# Fitting a two-helix minibinder to a Sel1 repeat protein

The target was a Sel1 repeat family protein from a Gammaproteobacteria bacterium, possibly a single domain of it. The binding site stretched from its N-terminal segment across several helices and their connecting loops, mixing nonpolar patches with polar and charged side chains.

Target sequence: MSAVAAPEQQVTVDLAGLQRNAQAGDRMAQYNLGVLCETGRHGVPMDKAEAVRWYRKSAEQGYENAQYNLGVLYLRGEGVEENREAALHWLGLAADQLNPAAISALEKLGVQKPDPDGE

Starting binder, 66 residues: DDEDFIRELRILQIRRQPEKIKSAKKRYESVAESGGSDSEEELEEISYELYHLELSYQLKLEALNQ

The predicted pose of the binder on its target:
């Protein structure tokens, strides 16, 4: 049972453009190339290790969606050796950017965030 | 079950995407209404952001439905 709506607008996958922009350091292109690698669609073979590499590049630039996805991959050891400490690190950075999914994930994992108003 | 937990985490992220798209569309409309000579580049930047937000949403929905 799907909990999400279909996208309002279908877009064309410009794989060559994504690859070019990701190589040039564009964090959104890096993230989406990572999604393609993780799911193995639109002519891209599924390769979760490659997805991790792209997500990490994007996450290191502060892109919260990539930080969240990378954290989740570390929880299961998908494309990377399972590592709870790494997972909490990346989820924590996404939560610091007020990603509600990351905040919820940390709560479910039993991790207390620093109080943002206590600075 | 770990698989159920991971699936729920992925669904939580996907459910955020429509609001991010809506916010970007509102920014586009605001810049387009102001109409200055510098707005063309800003409109292109927002369009690029919208392309990526829509793309990731589409890809994740495809993965959930397949």

All structures and outcomes here were computed, not measured. Each round edited the best design so far, called the template, and was judged against it.

## The middle of helix 2

Round 1 made His52Met/Glu54Arg. The binder's His52 had rested on the target's Met28 and Ala29 and hydrogen-bonded to Asn32, while Glu54 lay against target Val11. The predicted binding outlook was positive, and this became the template. Met52 gave up the side-chain hydrogen bond but reached target Leu18, and Arg54 stayed on Val11. A flexible, nonpolar side chain probably suited this patch, though either edit could have supplied the gain.

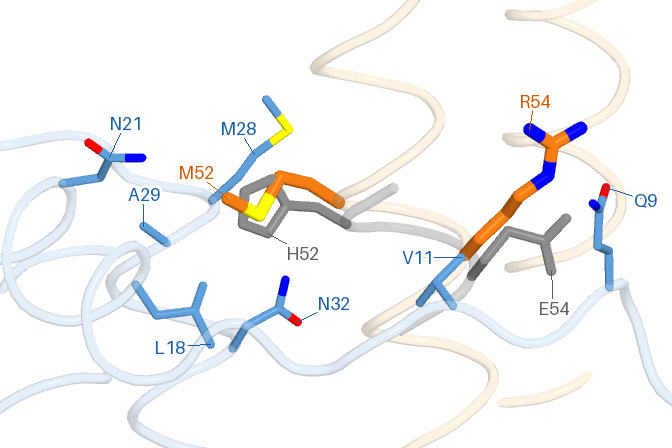
His52Met/Glu54Arg near target Val11, Leu18, Met28 and Asn32, with old side chains gray, new ones orange and target residues blue. Dashes in these pictures mark polar contacts in a single prediction; only those that persist from model to model count as bonds in the text.

Round 2 tried Met52Phe/Ser56Asn/Gln58Ile. Met52 had filled that patch, Ser56 hydrogen-bonded to target Asn32, and Gln58 to the backbone of target Val11. This binder was predicted to underperform the template badly. No reliable pose emerged, so crowding by the larger side chains around Asn32 remained a guess.

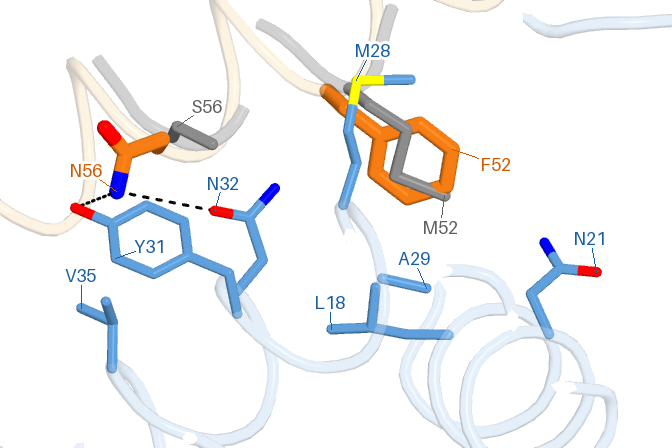
Met52Phe and Ser56Asn with target Leu18, Met28 and Asn32.

## The binder's tip and the polar face of helix 1

Round 3 introduced Ile6Val/Ala63Val/Gln66Arg. Ile6 had leaned on target Arg76, while Ala63 and Gln66 only grazed target Thr39 and Arg41, respectively. In the models, the edits appeared to compromise binding. Val6 kept its contact and Val63 settled on Thr39, but Arg66 brought a positive charge beside Arg41, a plausible source of repulsion.

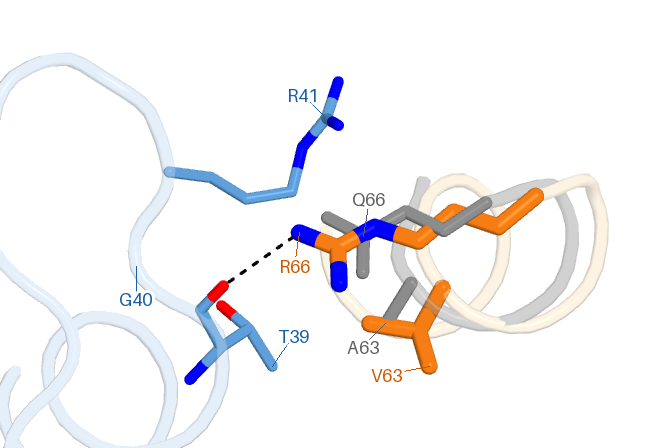
Gln66Arg and Ala63Val beside target Thr39 and Arg41.

Round 4 paired Glu8Lys/Gln13Arg. The binder's Glu8 had no lasting partner, whereas Gln13 lay on target Tyr68 and hydrogen-bonded to Asn65 and Asn99. The variant was predicted to bind far less avidly. Lys8 stayed out of contact, and Arg13 kept Tyr68 but traded both bonds for one to target Asn69. The smaller, neutral amide may have fitted better among these asparagines.

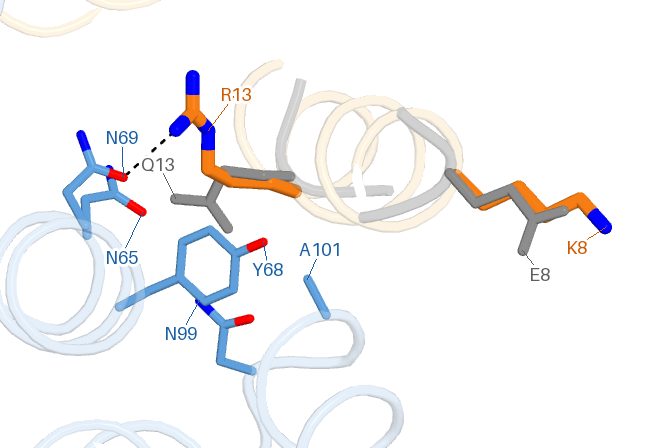
Gln13Arg and Glu8Lys, shown with target Asn65, Tyr68, Asn69 and Asn99.

Round 5 combined Ile14Thr/Lys20Phe/Glu49Tyr. Ile14 had made no regular contact, Lys20 formed a salt bridge with target Glu64, and Glu49 touched target Met28. With these edits, the modelled complex weakened. Tyr49 stayed on Met28, but Thr14 and Phe20 found no partner, and the binder's Gln13 let go of Asn99. Losing the charge pair with Glu64 was a likely cost.

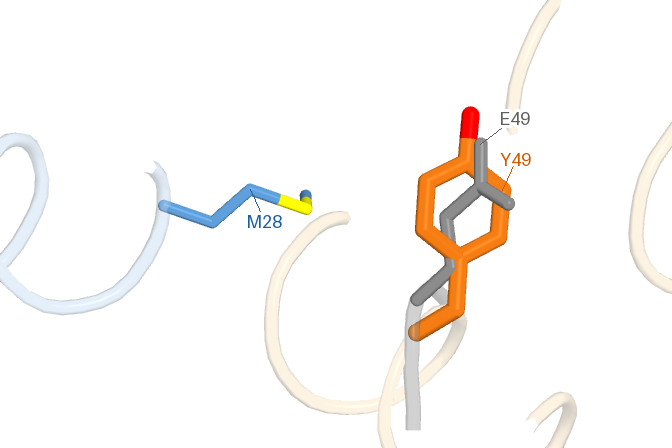
Glu49Tyr next to target Met28.

Round 6 tested Ile11Lys/Arg15Glu/Met52Tyr. Ile11 had been clear of the target, Arg15 brushed its Ala3, and Met52 covered its Leu18, Met28 and Ala29. The predicted outlook was strongly negative. Tyr52 kept those contacts and added a hydrogen bond to target Asn21, while Lys11 and Glu15 engaged nothing. However, the binder's Ser56 lost its bond to Asn32, and Gln13 its bond to Asn99. The bulky ring may have disturbed the fit.

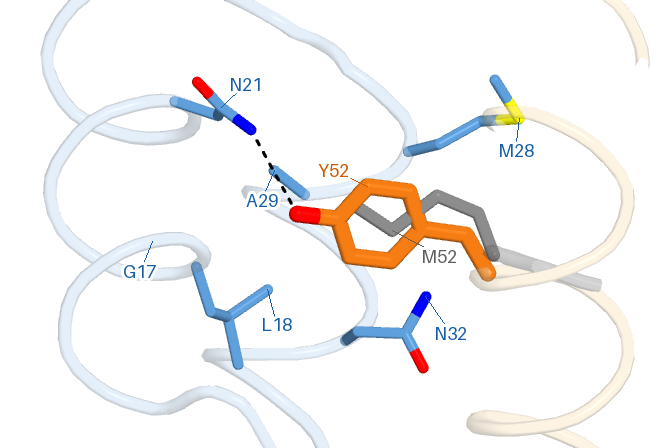
Met52Tyr among target Leu18, Asn21, Met28 and Asn32.

## Along the target's N-terminal segment

Round 7 made Glu42Gln/Gln58Lys/Leu64Tyr. Of the old residues, only Gln58 had consistently met the target, touching Gln10 and bonding to the Val11 backbone. This binder was predicted to outbind the template and replaced it. Lys58 kept the backbone bond but left Gln10, and neither Gln42 nor Tyr64 made steady contact. Elsewhere, the binder's Arg54 reached target Glu8 and Leu59 reached Asn32, while Gln13 released Asn65. A less negative helix might have suited the acidic N-terminal segment, but the contacts singled out no edit.

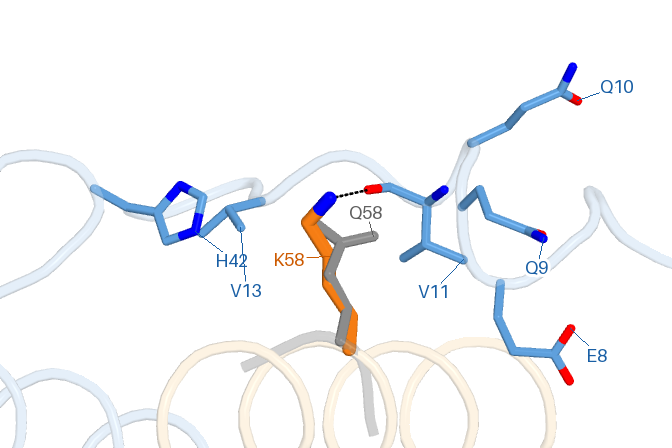
Gln58Lys alongside target Glu8, Gln10 and Val11.

Round 8 tried Leu12Ile/Arg54Gln/Leu55Arg. Leu12 had touched target Ala101, Arg54 lay on target Glu8 and Val11, and Leu55 nestled among target Val11, Val13, Leu18 and Asn32. The calculations suggested that binding was severely compromised. They gave no trustworthy pose, but forcing a charge into Leu55's largely nonpolar pocket was a reasonable suspect.

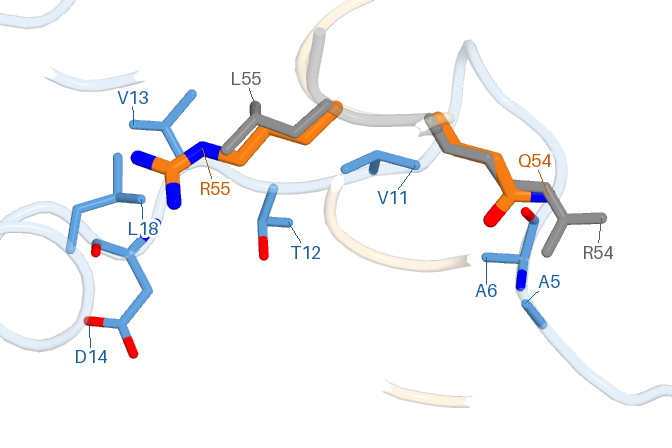
Leu55Arg and Arg54Gln, laid onto the template's pose, near target Val11, Val13 and Leu18.

Round 9 brought Phe5Ser/Leu55Gln/Lys60Arg. Phe5 had rested on target Ala105 and Lys108, Leu55 occupied its pocket, and Lys60 skimmed target Tyr31 and Asn65. The variant was expected to bind much less avidly. Ser5 lost contact, and Gln55 left Val13 and Leu18 while hydrogen-bonding to Asn32 and the target's Thr12 backbone. Arg60 gained a salt bridge with target Glu38. The new polar bonds apparently could not repay the lost hydrophobic packing.

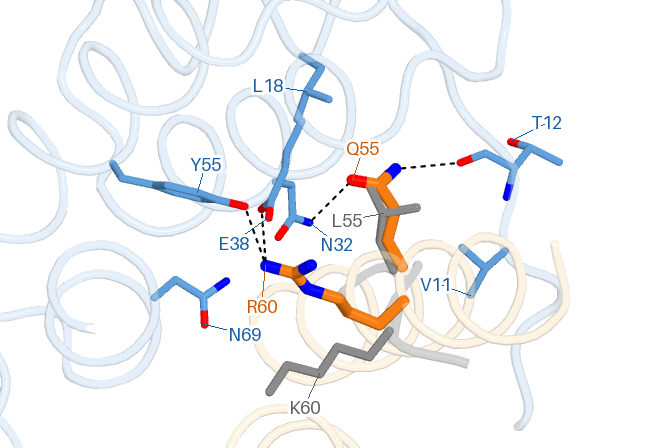
Leu55Gln and Lys60Arg with target Val11, Thr12, Asn32 and Glu38.

## Nonpolar contacts on both helices

Round 10 paired Leu9Met/Tyr48Glu. Leu9 had sat on target Ala101, Ser104 and Ala105, while Tyr48 lay over target Asp26 and Met28, hydrogen-bonding to Asn21 and Asp26. The edits weakened the predicted complex. Met9 held both alanines but not Ser104, and Glu48 disengaged entirely. A carboxylate probably made a poor substitute for a ring and hydrogen-bond donor beside Asp26.

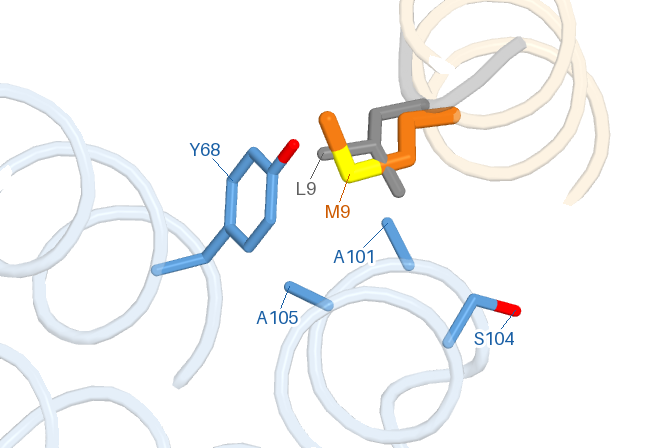
Leu9Met facing target Ala101, Ser104 and Ala105.

Round 11 tested Leu59Asn/Ala63Val. Leu59 had packed against target Asn32, Val35 and Leu36, and Ala63 hardly reached target Thr39. The computed outlook was sharply negative. Asn59 kept Leu36 and bonded to target His42, while Val63 met Thr39 and Arg41. The pose shifted, and helix 1 lost contacts around target Ala101 and Ala105. Leu59 may have anchored the binder, although Val63 had now appeared in two losing variants.

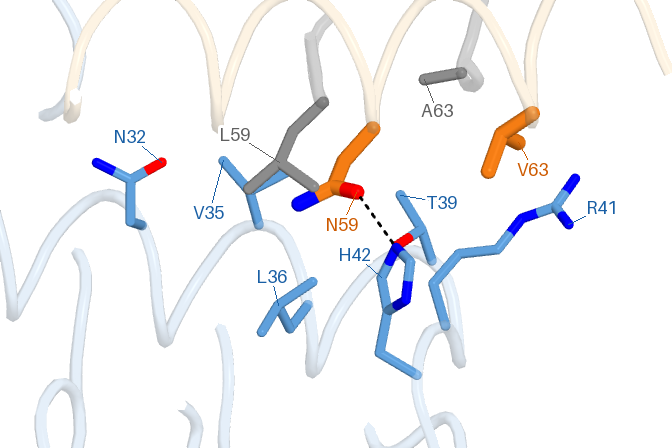
Leu59Asn and Ala63Val near target Val35, Leu36, Thr39 and His42.

Round 12 made Met52Leu/Tyr57Ile. Met52 had spanned target Leu18, Met28 and Ala29, and Tyr57 rested on target Glu8. This binder was predicted to fall far short of the template. Ile57 still touched Glu8, but Leu52 missed Leu18, and the binder's bonds from Tyr48 to Asp26 and from Gln13 to Asn99 disappeared. Branched leucine perhaps lacked methionine's reach.

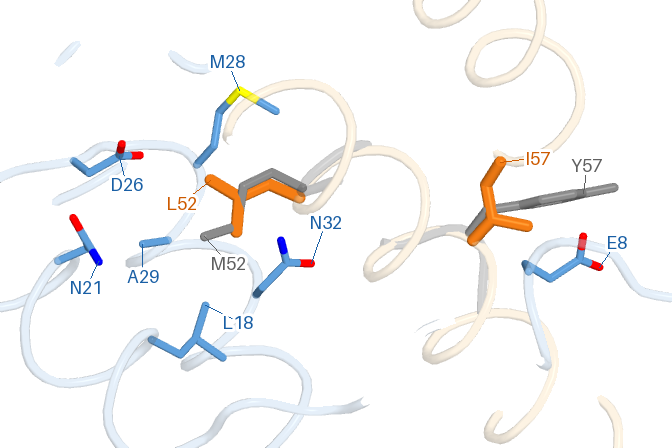
Met52Leu/Tyr57Ile with target Glu8, Leu18, Met28 and Ala29.

## The rim and the length of helix 1

Round 13 combined Ile21Arg/Lys60Arg/Gln66Met. Ile21 had touched target Glu8, while Lys60 and Gln66 made only glancing contacts. The models pointed to a large loss of binding. Arg21 formed a salt bridge with Glu8, and Arg60 and Met66 remained marginal. The binder's Arg16 slipped off Asn99 and Gln17 lost its bond to Asn65, but these changes hardly explained so large a drop.

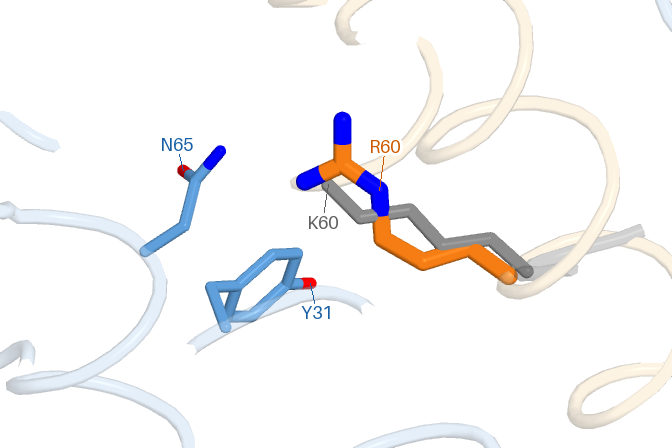
Lys60Arg near target Tyr31 and Asn65.

Round 14 tried Phe5Ile/Tyr57Glu, replacing the rings that had lain on target Ala105 and Lys108 and on target Glu8, respectively. The variant was predicted to bind far less avidly. Ile5 retained only Lys108, and Glu57 lost contact, possibly repelled by Glu8. The binder's Arg16 also lost its bond to the target's Gln97 backbone. As with serine earlier, position 5 seemed to miss phenylalanine's broad surface.

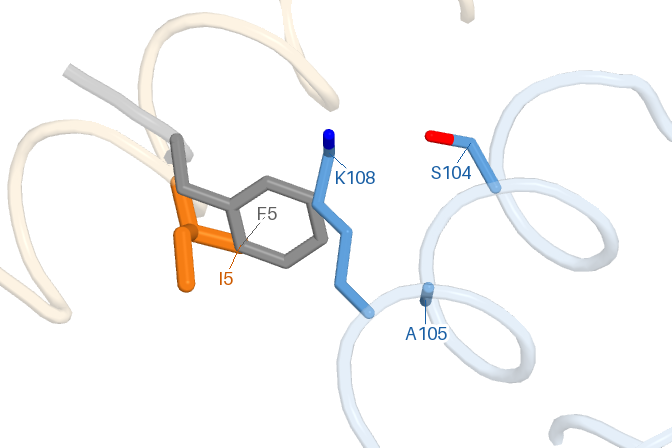
Phe5Ile beside target Ala105 and Lys108.

Round 15 introduced Arg16Tyr/Tyr57Lys. Arg16 had formed a salt bridge with target Glu64, bonded to the Gln97 backbone and lain along Asn99 and Pro100, while Tyr57 touched target Glu8. The computed complex weakened as a result. Tyr16 touched Pro100 and Ala101 without either polar link, and the binder's Leu9 left Ala101 and Ser104. Lys57 found no partner despite its complementary charge. Arginine's reach and charge were probably hard to replace.

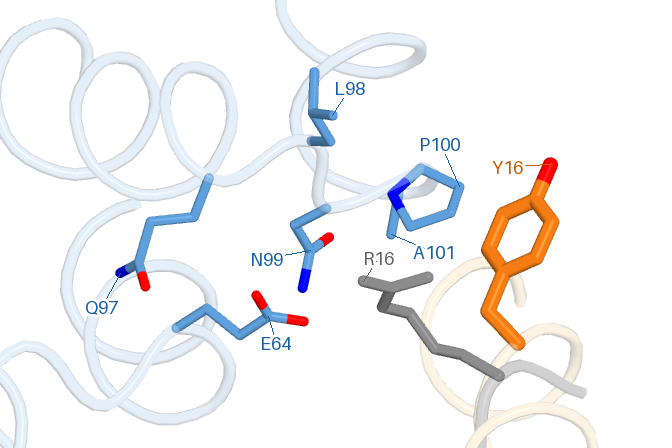
Arg16Tyr among target Glu64, Gln97, Pro100 and Ala101.

Round 16 made Gln13Leu/Lys20Arg/Met52Ala. Gln13 had bonded to target Asn99, Lys20 paired with target Glu64, and Met52 covered the target's Leu18 patch. The predicted outlook was very poor. Leu13 still packed against Tyr68 and Ala101 but could not make the hydrogen bond, Arg20 swapped the salt bridge for a bond to Asn65, and Ala52 left Leu18 and Ala29. Any of these losses could have contributed.

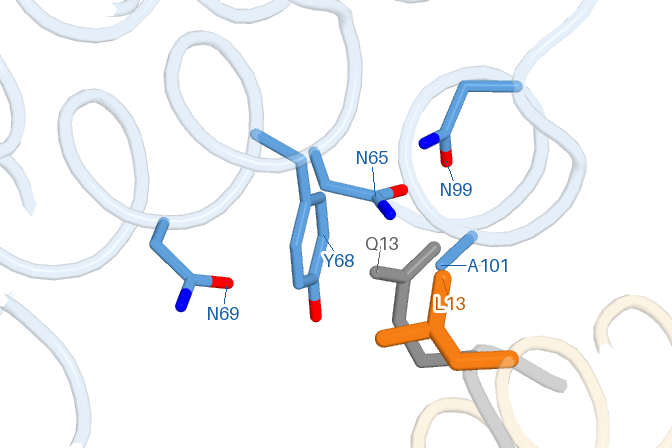
Gln13Leu with target Tyr68, Asn99 and Ala101.

## The interface as a whole

The best design came from round 7 and carried Glu42Gln/His52Met/Glu54Arg/Gln58Lys/Leu64Tyr. It was predicted to bind far better than the starting binder, with a confidently modelled interface.

Final binder: DDEDFIRELRILQIRRQPEKIKSAKKRYESVAESGGSDSEEQLEEISYELYMLRLSYKLKLEAYNQ

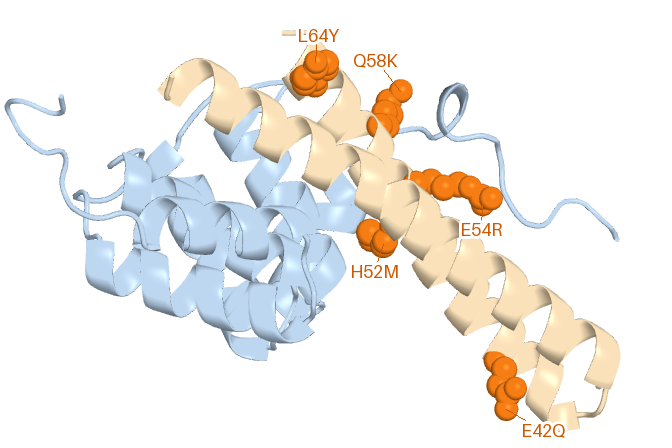
The final complex, with the target pale blue, the binder pale orange and side chains that differ from the start as orange spheres.

Because edits always came in groups, each positional preference was an inference. On binder helix 2, the predictions favored flexible Met52 and nonpolar Leu55 and Leu59 over the target's Val11, Val13, Leu18, Met28, Val35 and Leu36. Around them, they favored Tyr48 at target Asp26, small Ser56 at Asn32, and Arg54, Tyr57 and Lys58 along the N-terminal segment.

On binder helix 1, the predictions favored aromatic Phe5 and aliphatic Leu9 against the target's Ala101 to Lys108 stretch, Gln13's amide at Asn99, and positive Arg16 and Lys20 at Glu64.

They disfavored polar replacements at binder positions 55 and 59, rings or shorter side chains at 52, and like charges facing target Glu8, Asp26 or Arg41. New hydrogen bonds and salt bridges did not rescue the predicted binding of variants that gave up the nonpolar anchors.